Minibinder variants against a putative quinol monooxygenase

The surface covered by this binder consists of an acid-rich helical stretch and a neighbouring strand on a putative quinol monooxygenase from Actinomycetes. The binder is a helical miniprotein of 77 residues. All structures and binding effects described here are computed predictions, not measurements.

Target sequence: MASISPAQPGKVIRFTAKPGRGDELFALCADASARSSAVDRSIISRSEDDPDTMWAMEWFISDEALAAQDADPSWDAVHEEIGALVTDYESVNVRAVYSHL

Starting binder: SRMRAAADLGIIGKMVDRAAKHLAAKEYEAFDRLARFILFRLADALPDVIDDPELNGIHVRIHDRAEALIRQSKRER

The two are predicted to dock like this:
């Protein structure tokens, strides 16, 4: 049975790196996620068919924690570095409703 | 949600601020890369805000700021 809703806020993000820059983008995003106090869980995956495309699935402790990180200027450099590596970006805001642990 | 959409616009606005710093420092390659990403982010955000007059207004202003920087870059180069 699925967990109750409403639940943790999350983002599902697809990044496509510049050709051949996928390893750099992955390392940057993984490091940023690991350092984040707002991220509760994350899974960062690479497309099997395109190693320069990755999917970041992150769930945050709360809406307030996410908003605080978004407002924190210490993250501006990370956002700029990601921006310099990507050629495409798409995101969806989600809420967790069930997880199998 | 409206709150999440507004936060995303805030992030994009901050990226425009950093792009402006790159341009002021004549760091044209960094500016071009970031400006391109800003335009991707604005396009991605638009469906979430287009039917909300307040958020759409913010989106338009951010987009106009970014385009003004792009025009400035072209003029001085």
């Amino acid at each position: 049975m699925a967990s109750i809703s409403p639940a943790q806020p999350g983002k599902v993000i697809r990044f496509t790196a510049k050709p051949g820059r996928g390893d750099e983008l992955f390392a940057l995003c993984a490091d940023a996620s690991a350092r984040s106090s707002a991220v509760d869980r994350s899974i960062i995956s690479r497309s099997e068919d395109d190693p320069d495309t990755m999917w970041a699935m992150e769930w945050f402790i709360s809406d307030e924690a996410l908003a605080a990180q978004d407002a924190d200027p210490s993250w501006d450099a990370v956002h700029e570095e990601i921006g310099a590596l990507v050629t495409d970006y798409e995101s969806v805001n989600v809420r967790a409703v069930y997880s199998h642990l | 949600s409206r709150m999440r959409a507004a936060a995303d616009l805030g992030i994009i606005g901050k990226m425009v601020d950093r792009a402006a710093k790159h341009l002021a420092a004549k760091e044209y390659e960094a500016f071009d890369r970031l400006a391109r990403f800003i335009l991707f982010r604005l396009a991605d955000a638009l469906p979430d805000v287009i039917d909300d007059p307040e958020l759409n207004g913010i989106h338009v202003r951010i987009h106009d700021r970014a385009e003004a920087l792009i025009r400035q870059s072209k003029r001085e180069r």

Each candidate is made from and compared with the reference, the best design so far. The first reference is the starting binder, which has no reliable predicted placement on the target. Residues belong to the binder unless labelled as the target's.

1. What does F37->H do in the second helix? Result: The candidate comes out behind in the prediction. Histidine is smaller and more polar than phenylalanine, but neither design is placed reliably enough for contacts to explain the loss.

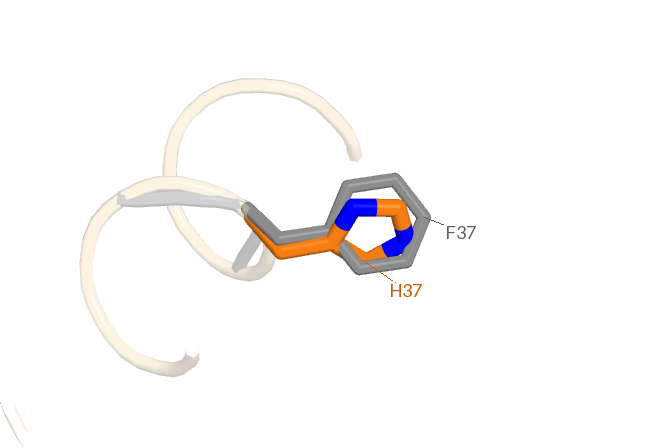
F37->H, with the old binder laid onto the new pose, shows the old side chain in gray and the new in orange, with no target residue (blue in other close-ups) near enough to draw. These views use one predicted model apiece and draw its polar contacts as dashes; only those that persist from model to model count as bonds in the text.

2. How does R18->N/R33->E fare? Result: It falls behind the reference. Each of the first two helices loses a positive charge, which might matter near an acidic surface, but the binding geometry is uncertain.

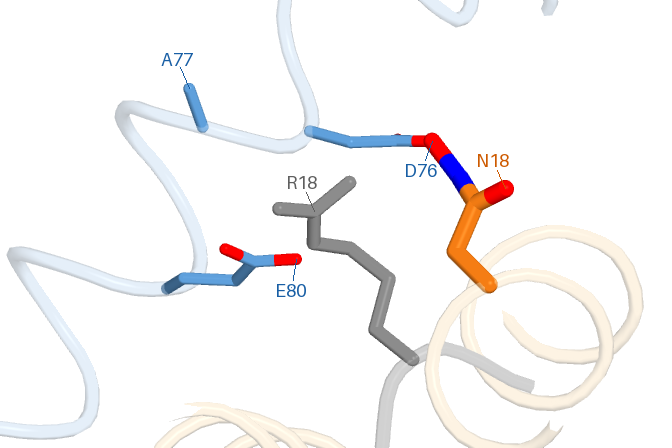
R18->N is shown with target D76, A77 and E80.

3. What follows from R36->K/F37->V? Result: The prediction puts this pair behind. Lysine keeps the charge, while valine replaces a ring with a small branched group less suited to helices. Without a dependable pose, the cause stays open.

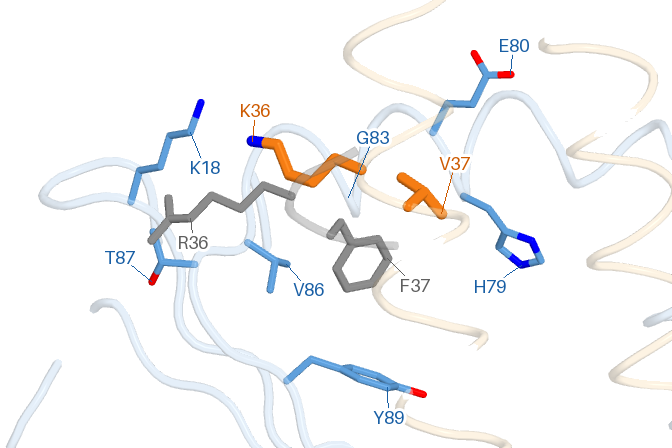
R36->K/F37->V is shown with target K18, H79, V86, T87 and Y89.

4. How does F37->M/R41->V compare? Result: It comes out behind. The second helix gives up a ring and a positive charge for two nonpolar side chains, with no trustworthy contacts to interpret.

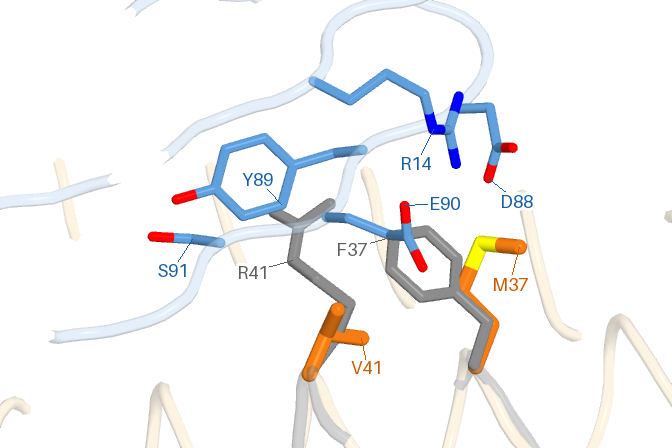
F37->M/R41->V appears with target R14 and D88 to S91, the old binder laid onto the new pose.

5. What happens with I11->Q/F37->L? Result: The candidate trails in the prediction. The first helix becomes more polar, while position 37 stays hydrophobic but loses its ring. Placement remains unresolved, and neither mutation can be blamed alone.

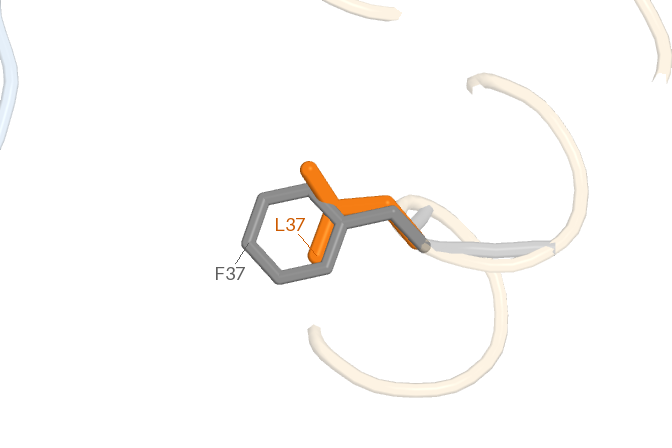
F37->L appears with the old binder laid onto the new pose and no target residue within drawing range.

6. Where does R4->K/F40->Y land? Result: It lands behind the reference. Both mutations are conservative, keeping a charge on the first helix and a ring on the second, and the uncertain pose offers no explanation.

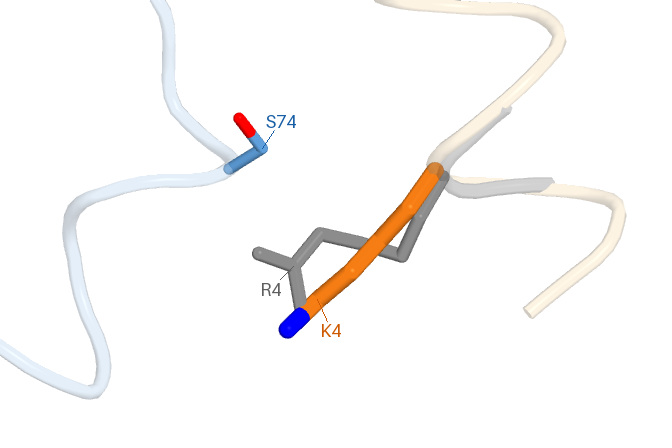
R4->K appears with target S74, the old binder laid onto the new pose.

7. What is the effect of D8->N/I11->T? Result: This pair comes out behind. The first helix loses a negative charge and some hydrophobic bulk, and the binder still lacks a settled position.

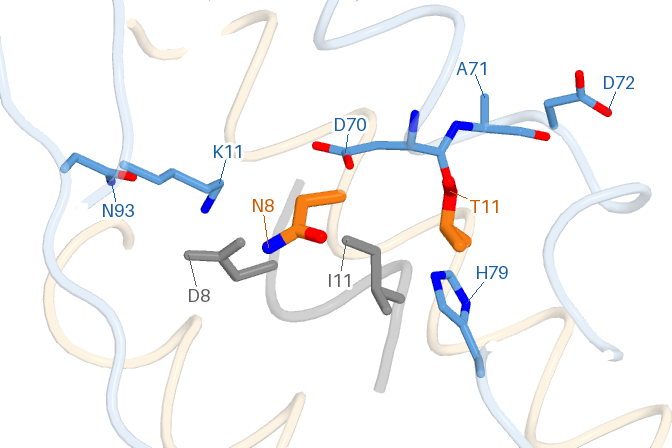
D8->N/I11->T is shown with target K11, D70, H79 and N93.

8. What does R41->Q do alone? Result: The prediction places it behind. Losing a positive charge from the second helix may reduce attraction to the acidic target, though no reliable contacts confirm this.

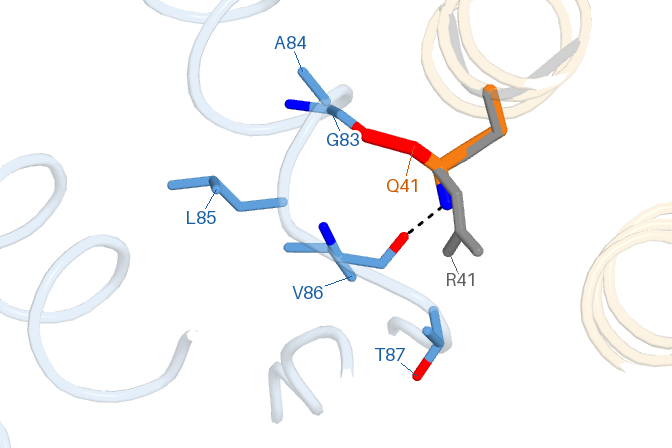
R41->Q appears with target G83 to T87, the old binder laid onto the new pose.

9. How does K14->R fare in the first helix? Result: It comes out far ahead in the prediction and becomes the reference. The binder now has a well-defined pose, in which R14 forms a salt bridge with target D76, hydrogen-bonds to the backbone of target D70, and rests against target P73 and D76. Since lysine carries the same charge, the gain probably reflects arginine's longer reach and flat guanidinium group, which can engage several partners at once.

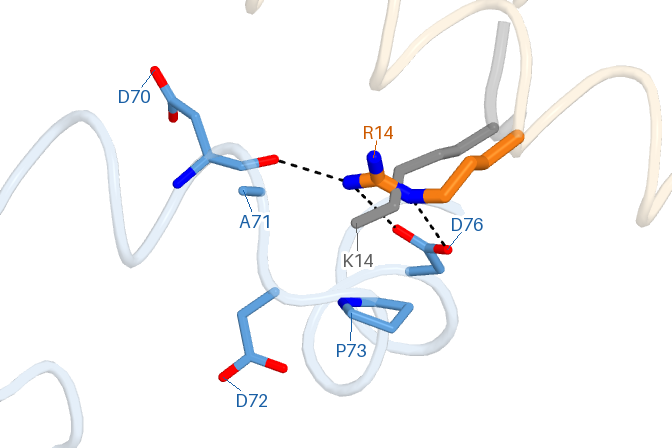
K14->R is shown with target D70, P73 and D76.

10. What follows from D48->Y in the second helix? Result: The candidate moves ahead, and Y48 is carried forward. Aspartate only grazes target N93, whereas tyrosine lies against it and hydrogen-bonds to its backbone, plausibly because it reaches farther. Elsewhere, M3 gains contact with target E64 and A67, and A7 with target A67. R4 loses its hydrogen bond to the backbone of target V94, while R18 and D44 lose packing against target A77 and Y89, respectively.

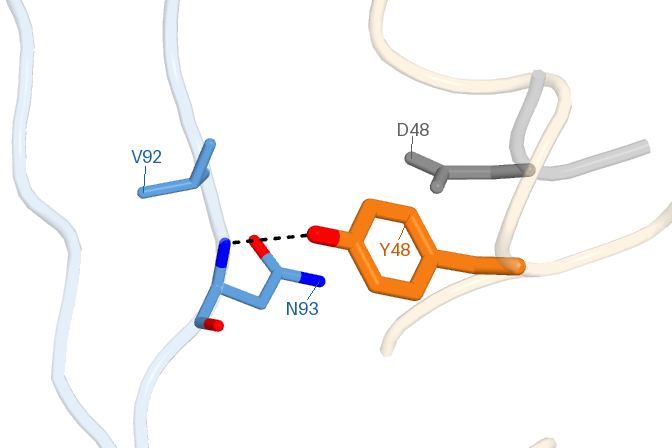
D48->Y is shown with target V92 and N93.

11. How does I11->S compare? Result: It comes out about level, so I11 stays. Isoleucine sits against target D70 and H79, which the smaller serine hardly reaches. D44 also loses a hydrogen bond to target S91, while R41 is no longer close to the like-charged target K11. That relief may offset the lost contacts.

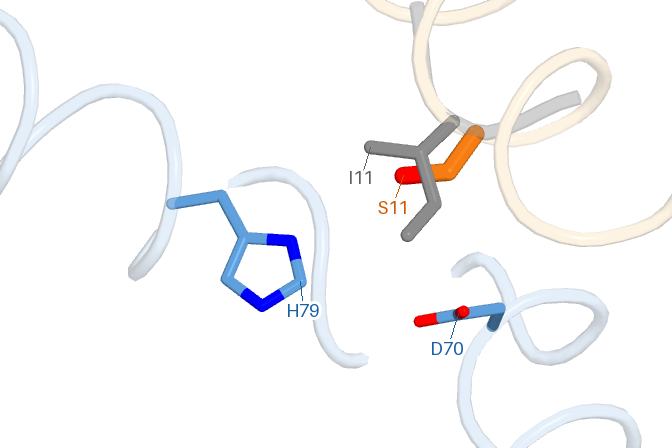
I11->S is shown with target D70 and H79.

12. What happens with R4->N/M15->L in the first helix? Result: The pair comes out ahead in the prediction, and both mutations are kept. R4 hydrogen-bonds to target N93 and the backbone of target G10 and touches target L66, but lies near the positive target R95. N4 avoids that repulsion, contacting target D63 and L66 and hydrogen-bonding to the former's backbone. L15 settles against target H79, which methionine only brushes. Either change could outweigh the loss of D44's hydrogen bond to target S91.

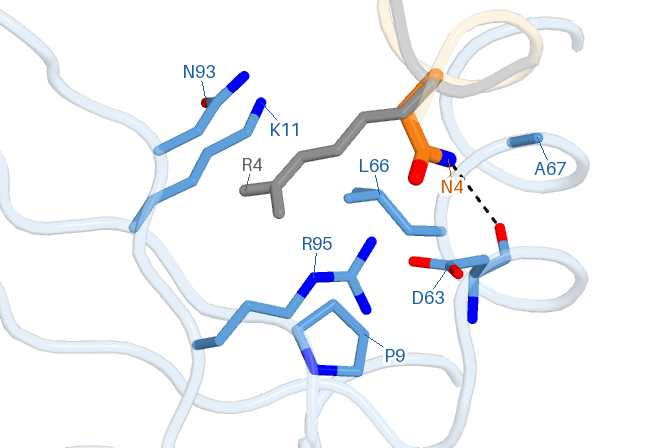
R4->N is shown with target D63, L66, N93 and R95.

13. Where does R36->Q land? Result: The prediction is essentially unchanged, and R36 remains. Arginine only skims target T87, and glutamine skims target V86 and T87, suggesting that this position contributes little in this reference.

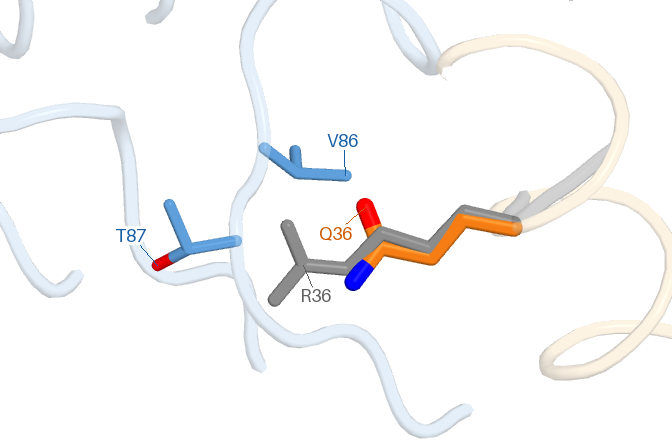
R36->Q is shown with target V86 and T87.

14. What is the effect of R33->V/R36->H? Result: The candidate falls behind and is dropped. V33 keeps arginine's contact with target A84 and removes a positive charge near target K18, while position 36 still only grazes target T87. These contacts do not explain the loss.

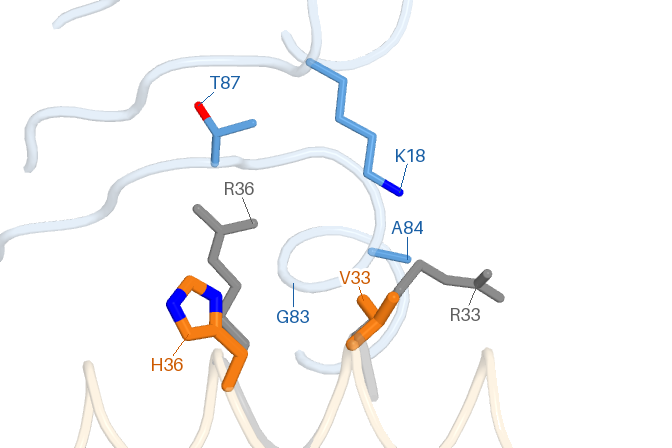
R33->V/R36->H is shown with target K18, G83, A84 and T87.

15. What does R14->K do to the present reference? Result: It comes out far behind in the prediction, so R14 stays. Arginine engages target D70, P73 and D76, whereas with lysine the whole binder loses its reliable placement. Even with the intervening mutations, positive charge alone appears insufficient here.

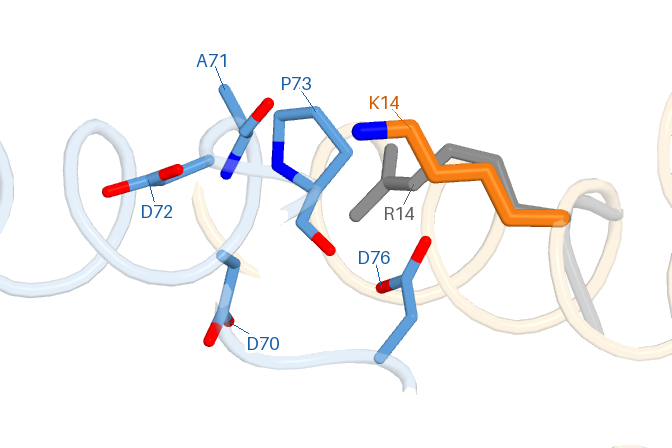
R14->K appears with target D70, P73 and D76, the variant laid onto the earlier design's pose.

16. How does D8->H/R33->D fare? Result: The prediction puts it ahead, making it the reference. D8 lies near the similarly negative target D70, while H8 makes only glancing contact with target K11 and D70. D33 keeps the contact with target A84 and replaces repulsion from target K18 with a salt bridge. F37 also gains packing against target H79 and I82, although N4 loses contact with target L66 and R36 now sits near the positive target K18. Better charge matching is a likely reason, but neither mutation is tested alone.

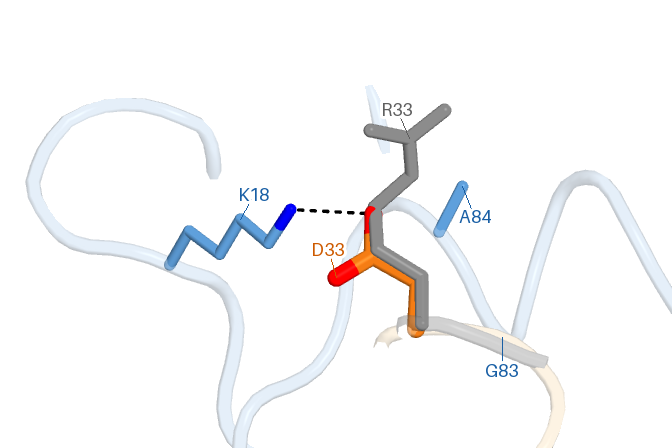
R33->D is shown with target K18, G83 and A84.

17. What follows from N4->T? Result: The two designs come out about even, and N4 is retained. Threonine loses the hydrogen bond to the backbone of target D63, but still touches that residue and adds target L66, apparently a fair exchange.

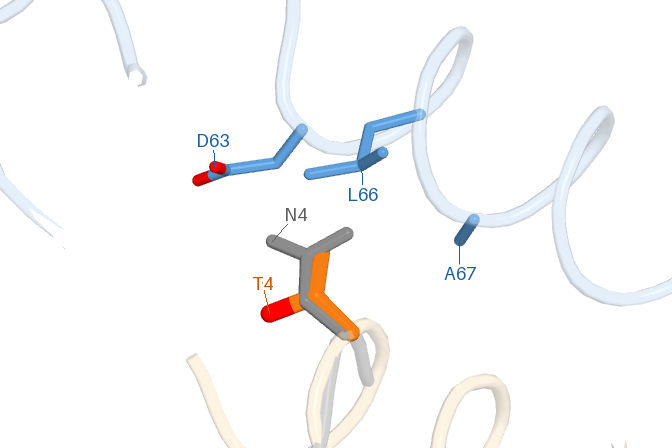
N4->T is shown with target D63, L66 and A67.

The best design overall is candidate 16, carrying R4->N/D8->H/K14->R/M15->L/R33->D/D48->Y. It comes out far ahead of the start, with a confidently predicted interface.

Final binder: SRMNAAAHLGIIGRLVDRAAKHLAAKEYEAFDDLARFILFRLADALPYVIDDPELNGIHVRIHDRAEALIRQSKRER

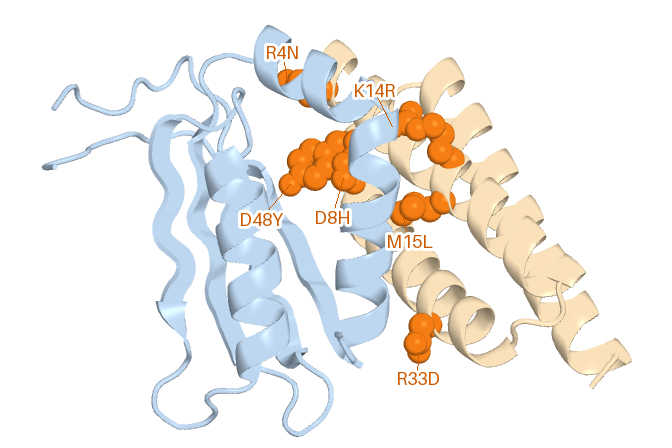
The final complex shows the target in pale blue and the binder in pale orange, with side chains that differ from the start as orange spheres.

Above all, the predictions favor arginine at binder position 14, bridging target D76 and the backbone of target D70. Along the same helix, R18 and H22 meet target E80, hydrophobic I11 and L15 cover target H79, and M3 and A7 rest on target A67. Serine is tolerated at 11, and a small neutral polar residue, asparagine or threonine, suits position 4.

On the second helix, the predictions favor tyrosine at 48, reaching target N93. F37 lies among target H79, I82, G83, V86 and Y89, while F40, R41 and D44 follow the target's strand. An acid at 33 facing target K18 and histidine in place of the acid at 8 are favored as a pair, as are N4 and L15.

The clearest thing to avoid is lysine at 14, with like charges across the interface a more tentative concern. The V33/H36 pair is also disfavored. Every candidate replacing F37, F40 or R41 falls behind, though all lack a reliable pose and most carry a second mutation.